# Reading a nanobody interface with an archaeal ArsR-type protein

The target was an archaeal protein containing an ArsR-type helix-turn-helix domain. Its binding site combined helices and loops, with acidic side chains lying beside aromatic and aliphatic ones. The binder was a nanobody of 121 residues.

Target sequence: MDQESIFIEVFGNNPVMKVLDFLITYQSYDYPLTEIAKNSEVSYSTLQTFWNNLEKNKIVIKTRRIGKSDMYKLNTTNPAVKQLIKLDWNLIKGTELESAI

Starting nanobody: QVQLVESGGGVVQPGRSLRLSCAASGFTLNYPIMGWYRQAPGKQRELVASINIRTGFINYADSVKGRFTISRDNSKNTMYLQMNSLKPEDTAVYYCAKTRTPYTDEELNYWGQGTQVTVSS

Modelled complex:
Amino acid sequence: MDQESIFIEVFGNNPVMKVLDFLITYQSYDYPLTEIAKNSEVSYSTLQTFWNNLEKNKIVIKTRRIGKSDMYKLNTTNPAVKQLIKLDWNLIKGTELESAI
Amino acid sequence: QVQLVESGGGVVQPGRSLRLSCAASGFTLNYPIMGWYRQAPGKQRELVASINIRTGFINYADSVKGRFTISRDNSKNTMYLQMNSLKPEDTAVYYCAKTRTPYTDEELNYWGQGTQVTVSS
């Protein structure tokens, strides 16, 4: 059986969670949608089916305003995003302790 | 659970090459990033290069782009840093790490003990 991160194991190996896992990993950088899709192992067309919802709800933000390519990153100033990141860390911490919560 | 051992450091003249190795024991995708970091005397530790072991995605610091190459043995828990065209400014202790993110949060990361690279004429 293939190994997965605890984040993917708990929330599922599906396009939205794979994209969120990538964005959490690379939260200090911005990327165009083509790179986000590629590095999340999600097709560009699939990414487009949910990207607007992430942007509308301020989970991700556009960082560059140049008309060539829009660049995006995880919106780490959003309290919901901060809790998502903390949840990821708490899940990891739990795998490293025998007496997990 | 994860142990990291660096090797391959040494003293070389400017313009020469070195290849660093990082042997890892243990495996987890909870820390998907294997990376090389360096710390020169009196400086903060900085990212040199990283690879995501799940996806293969690679990042380099601007100061080493075109000169350094990070790679991984597909069959091993071993990461390499090929350092070409070495400069005195590359002198530092080099660490390998297994982390959640390329820019490290100190809380739950695994680090090696470091290997000295000295570039001097």

All structures and binding changes described here were computational predictions, not laboratory observations. Residues were numbered sequentially along each chain, not by an antibody scheme. Each candidate made one replacement in the current lead, the best nanobody up to that point.

## CDR1 and CDR3 around target T25 and Y26

For the I33M candidate, altered in CDR1, predicted binding deteriorated sharply. The original isoleucine had rested against target T25 and Y26, whereas the methionine variant could not be placed reliably on the target. Methionine is also hydrophobic, but longer and more flexible, which suggested that hydrophobicity alone was not enough here.

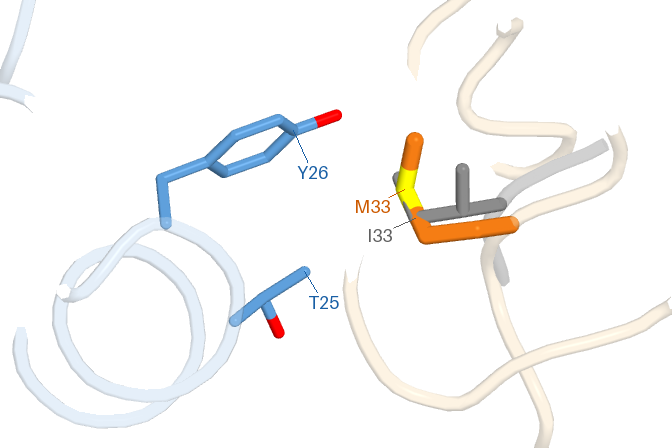
Replacement I33M beside target T25 and Y26, with the old side chain in gray, the new one in orange and target residues in blue. Each close-up shows one of several predicted models, with close polar atoms joined by dashes; the text follows the consensus of the predictions, so the two can differ.

Judged against the current lead, Y103S in CDR3 improved predicted binding. Both the tyrosine and the much smaller serine only grazed target S28, so the contacts did not explain the gain. The replacement was carried forward.

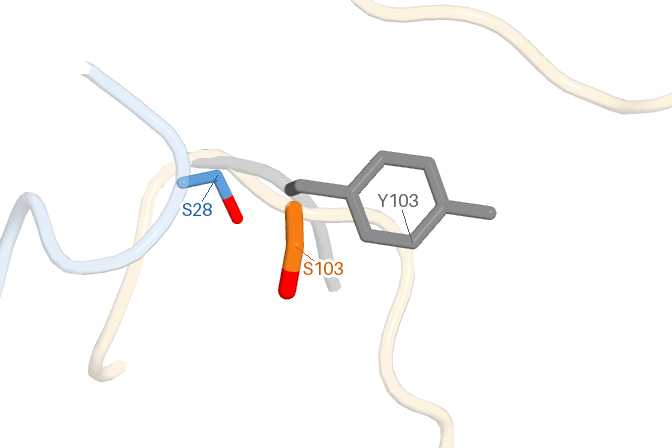
Replacement Y103S beside target S28.

The computed effect of I33L in CDR1 was reduced binding. Leucine kept the contacts with target T25 and Y26, and binder L29 gained one with target Q3. Leucine and isoleucine are isomers that branch at different carbons, so the loss probably reflected shape rather than size.

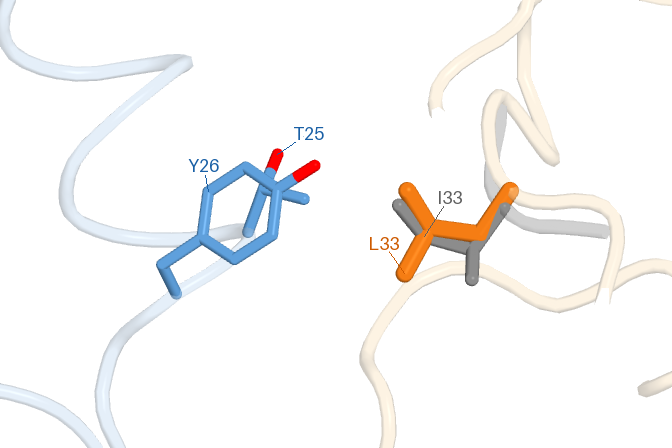
Replacement I33L with target T25 and Y26.

The CDR3 candidate P102S, set against the current lead, was a weaker binder in the model. Proline had lain against target Y26 and Y29. Serine retained those contacts and added hydrogen bonds to the backbone of target T25 and to both the backbone and side chain of target S28, while binder T101 reached target I24 and Q27. Proline's ring restricts the backbone, and that restraint may have been worth more than the new bonds.

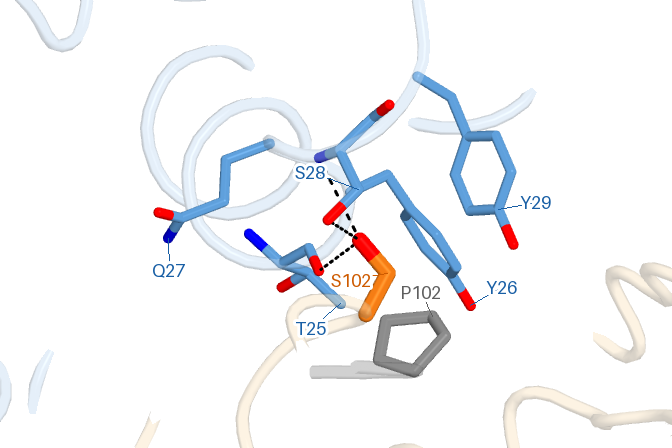
Replacement P102S with the target stretch from T25 to Y29.

With T101Y, also in CDR3, binding was predicted to deteriorate greatly. Threonine had touched target T25; tyrosine additionally met target I24 and W89 and hydrogen-bonded to D88. Elsewhere, however, binder L29 lost target E4, binder N30 lost its bond to the target I6 backbone, and binder R54 lost its salt bridge to target E41. The bulky ring may have gained its local contacts by shifting the other loops.

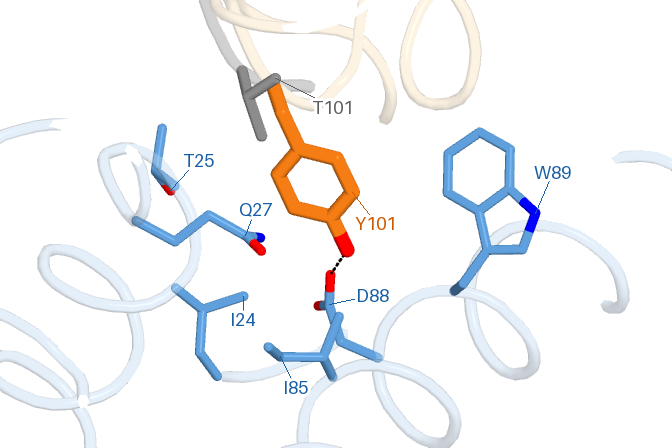
Replacement T101Y among target residues including I24, T25, D88 and W89.

Compared with the current lead, I33Q in CDR1 greatly diminished modelled binding. Where isoleucine had fitted against target T25 and Y26, glutamine gave no dependable bound structure. Together with the methionine and leucine results, this pointed to a preference for a compact, nonpolar side chain branched close to the backbone.

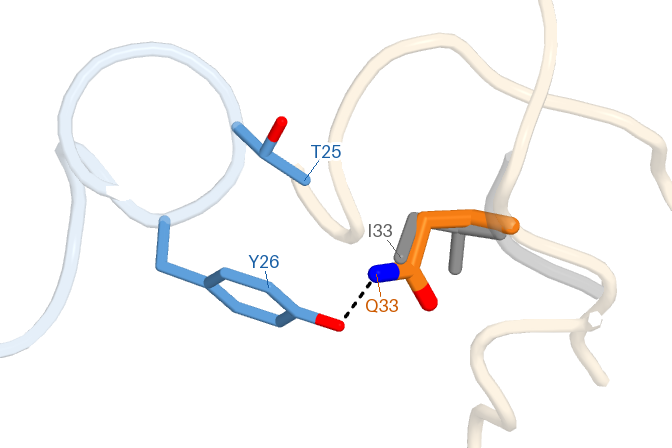
Replacement I33Q beside target T25 and Y26.

The predicted effect of N52V in CDR2 was a large drop in binding. Asparagine had hydrogen-bonded to target Y26, and with valine the model found no convincing arrangement of the complex. Valine's side chain cannot form that bond, a plausible cause, although its branched shape might also have interfered.

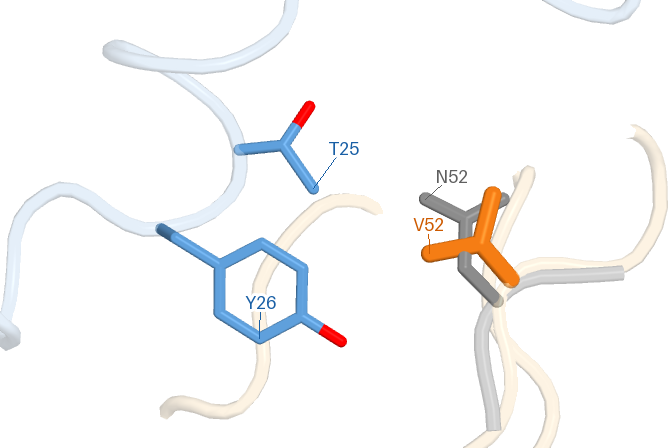
Replacement N52V near target T25 and Y26.

## The target's N-terminal segment, tyrosine loop and aspartates

Set against the current lead, the CDR1 candidate N30G was expected to bind more weakly. Asparagine had hydrogen-bonded to the target I6 backbone and to T95 while nestling against I6 and I92. Glycine, lacking a side chain, only brushed target E4, S5, I6 and I92. New contacts elsewhere, including binder L29 with target I6, apparently did not make up for this bridge between distant parts of the target sequence.

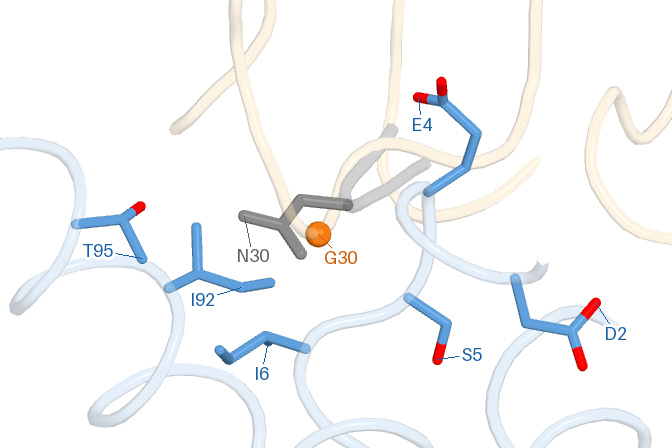
Replacement N30G with target residues including E4, S5, I6, I92 and T95.

For the CDR3 candidate P102E, computed binding deteriorated. Glutamate touched target Y26 and Y29 just as proline had, so the contacts alone offered no explanation. Since serine had also fallen short, the likeliest common cause was loss of the rigid, nonpolar ring.

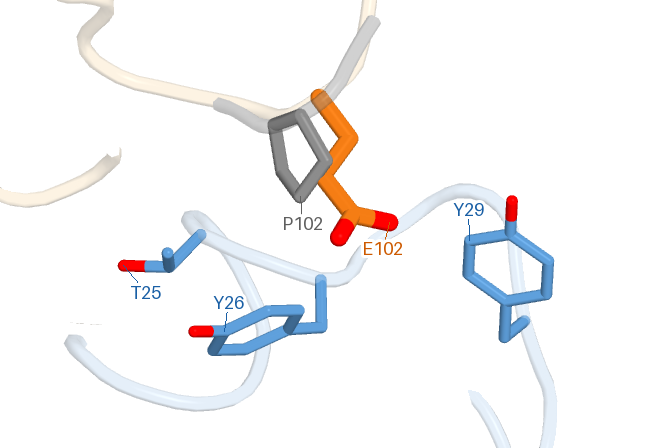
Replacement P102E beside target T25, Y26 and Y29.

Judged against the current lead, R100V in CDR3 severely diminished predicted binding. Arginine had formed salt bridges with target D21 and D88, hydrogen-bonded to T25, and lain along W89 and I92. The valine candidate had no trustworthy placement. Arginine carries a positive group on a long hydrocarbon stem, which probably suited this mixed acidic and hydrophobic patch; valine offered neither the charge nor the reach.

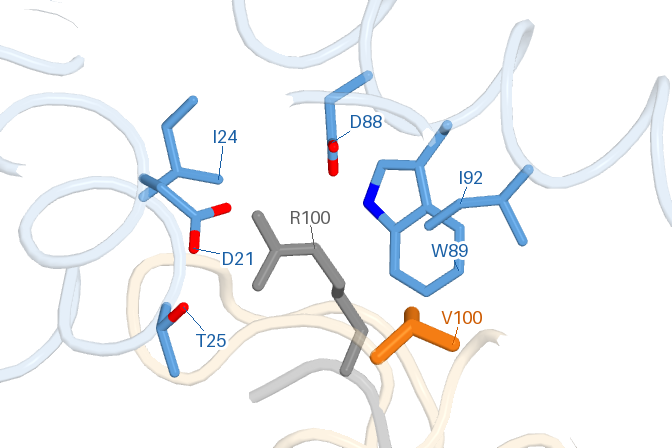
Replacement R100V, superimposed on the earlier design's pose, with target D21, I24, T25, D88, W89 and I92.

## CDR2 and CDR1 around target N39, E41 and I6

The modelled effect of F57L in CDR2 was improved binding. Leucine contacted the same target residues as phenylalanine: F22, Y26, Y31 and N39. In addition, binder F27 and L29 now met target Q3, and binder T55 met target N39. A smaller hydrophobic side chain may have let the nanobody settle more favorably while still covering the aromatic patch. This candidate, carrying Y103S and F57L, became the current lead.

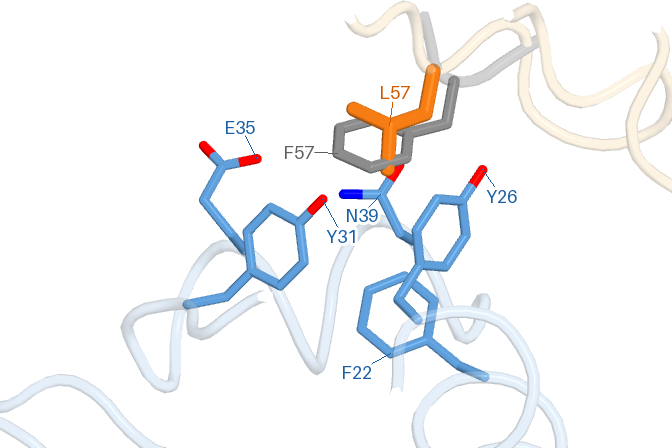
Replacement F57L with target F22, Y26, Y31, E35 and N39.

The CDR1 candidate N30H, set against this new lead, was a weaker predicted binder. Histidine kept the hydrogen bond to the target I6 backbone and added one to the E4 backbone, but gave up asparagine's bond to T95 and its contact with I92. Binder F27 also lost target Q3, and binder L29 lost target E4 and S5. As with glycine, the result suggested that asparagine's particular size and bonding geometry mattered.

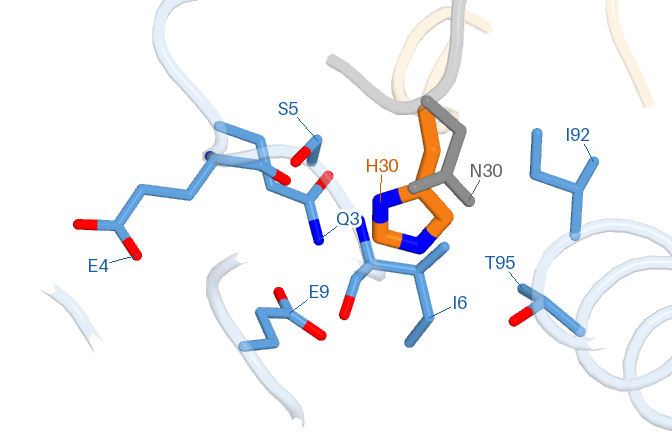
Replacement N30H among target residues including E4, S5, I6, I92 and T95.

For L57T in CDR2, binding was predicted to decline. Threonine still touched target Y26 and formed a hydrogen bond to N39, but no longer reached target F22 or Y31, and binder T55 lost target N39. Of the residues tried here, leucine seemed to strike the balance, being less bulky than phenylalanine and offering more nonpolar surface than threonine.

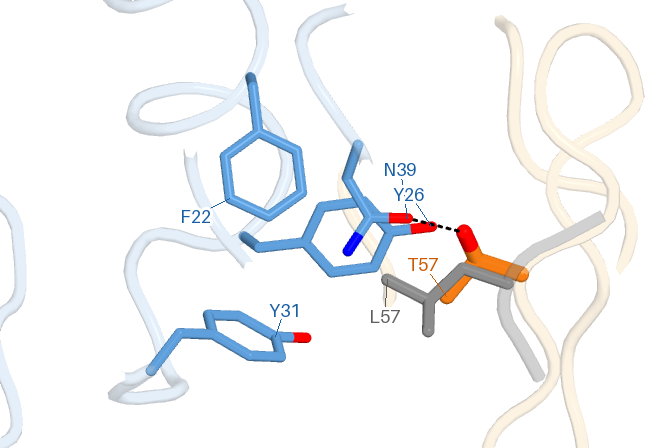
Replacement L57T with target F22, Y26, Y31 and N39.

Relative to the current lead, R54K in CDR2 left computed binding about the same. Lysine preserved arginine's salt bridge to target E41, suggesting that either positive group could serve. Binder E107 gained a salt bridge to target K93, while binder F27 lost target Q3 and binder Y31 lost its hydrogen bond to target E96. The lead kept arginine.

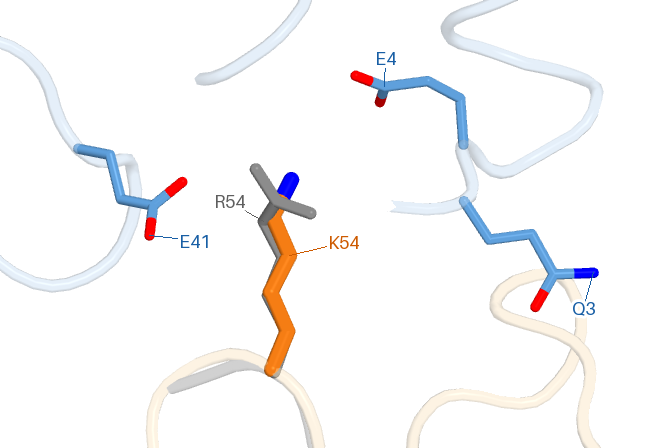
Replacement R54K with target Q3, E4 and E41.

Predicted binding with T55N in CDR2 was comparable to that of the current lead. Asparagine maintained threonine's contact with target N39 and added a hydrogen bond to its backbone, while binder R54 gained a salt bridge to target E4. Polar groups must shed water to pair with each other, which may have cancelled the benefit. Threonine was retained.

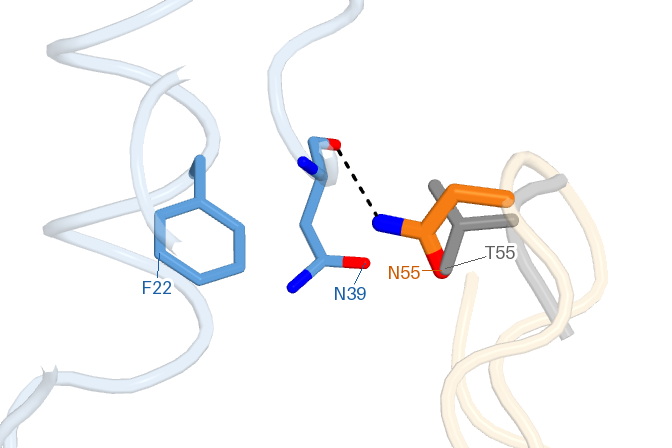
Replacement T55N beside target F22 and N39.

## The target's C-terminal helix

The Y31F candidate in the binder's CDR1 was modelled as roughly equivalent to the current lead. Tyrosine had leaned on target I92 and E96 and hydrogen-bonded to E96. Phenylalanine lost that bond, kept the packing and also touched target W89. The hydroxyl therefore seemed dispensable, but the replacement was not adopted.

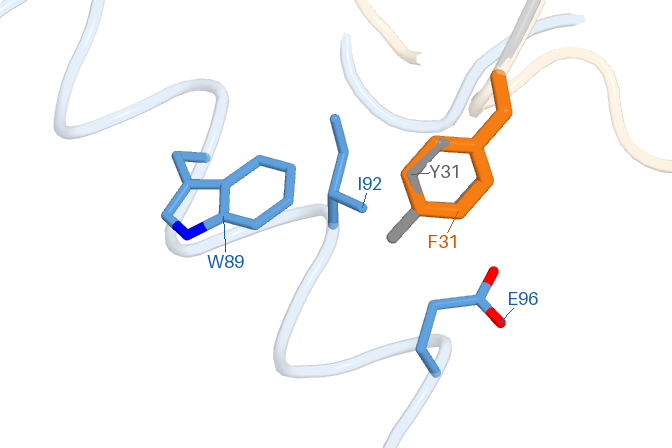
Binder replacement Y31F with target W89, I92 and E96.

For Y110H in CDR3, predicted binding remained essentially unchanged. Tyrosine in the current lead made only glancing contact with target E96, as did histidine, consistent with a peripheral position. Binder F27 lost its contact with target Q3 at no evident cost. The lead kept tyrosine.

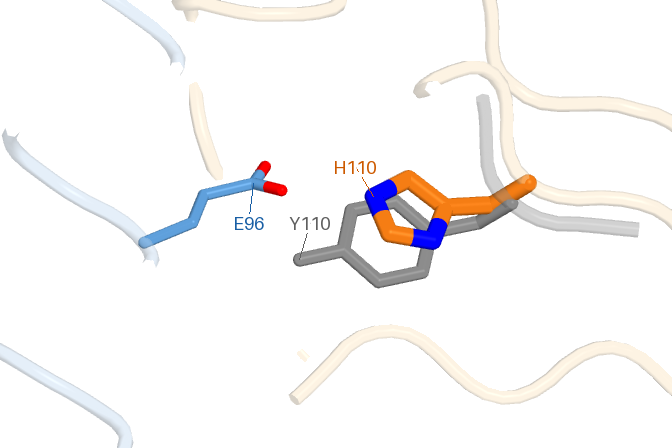
Replacement Y110H beside target E96.

## The interface as a whole

The best design overall carried Y103S and F57L. It was predicted to bind far better than the starting nanobody, and its interface was modelled with confidence.

Final nanobody: QVQLVESGGGVVQPGRSLRLSCAASGFTLNYPIMGWYRQAPGKQRELVASINIRTGLINYADSVKGRFTISRDNSKNTMYLQMNSLKPEDTAVYYCAKTRTPSTDEELNYWGQGTQVTVSS

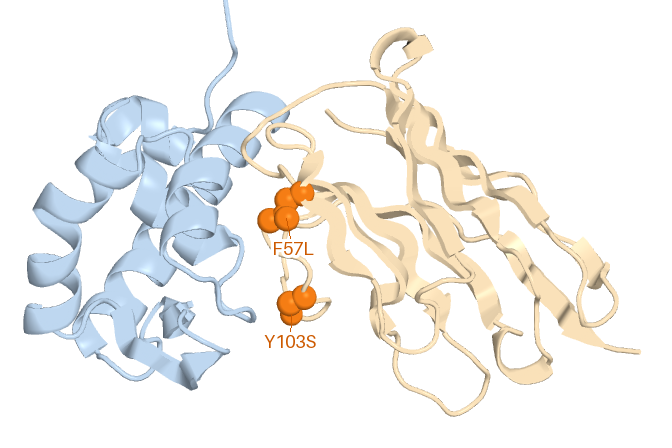
The final complex, with the target in pale blue, the binder in pale orange and the side chains changed by Y103S and F57L as orange spheres.

The predictions favored a binder built around a long, positive side chain, R100, reaching target D21 and D88. Around target T25 and Y26, they favored the binder's compact, branched I33, hydrogen-bonding N52, small T101 and rigid P102. Binder N30 appeared suited to linking target I6 and T95, and a medium-sized hydrophobic residue, binder L57, best matched the patch of target F22, Y26 and Y31. Serine was preferred to tyrosine at binder position 103, for reasons the contacts left open.

The binder had some freedom: arginine or lysine at 54, threonine or asparagine at 55, tyrosine or phenylalanine at 31, and tyrosine or histidine at 110. The predictions argued most strongly against valine at 100 or 52, long flexible side chains at 33, and a bulky ring at 101. They also disfavored leucine at 33, threonine at 57 and the replacements tried for N30 and P102, even where these brought new hydrogen bonds.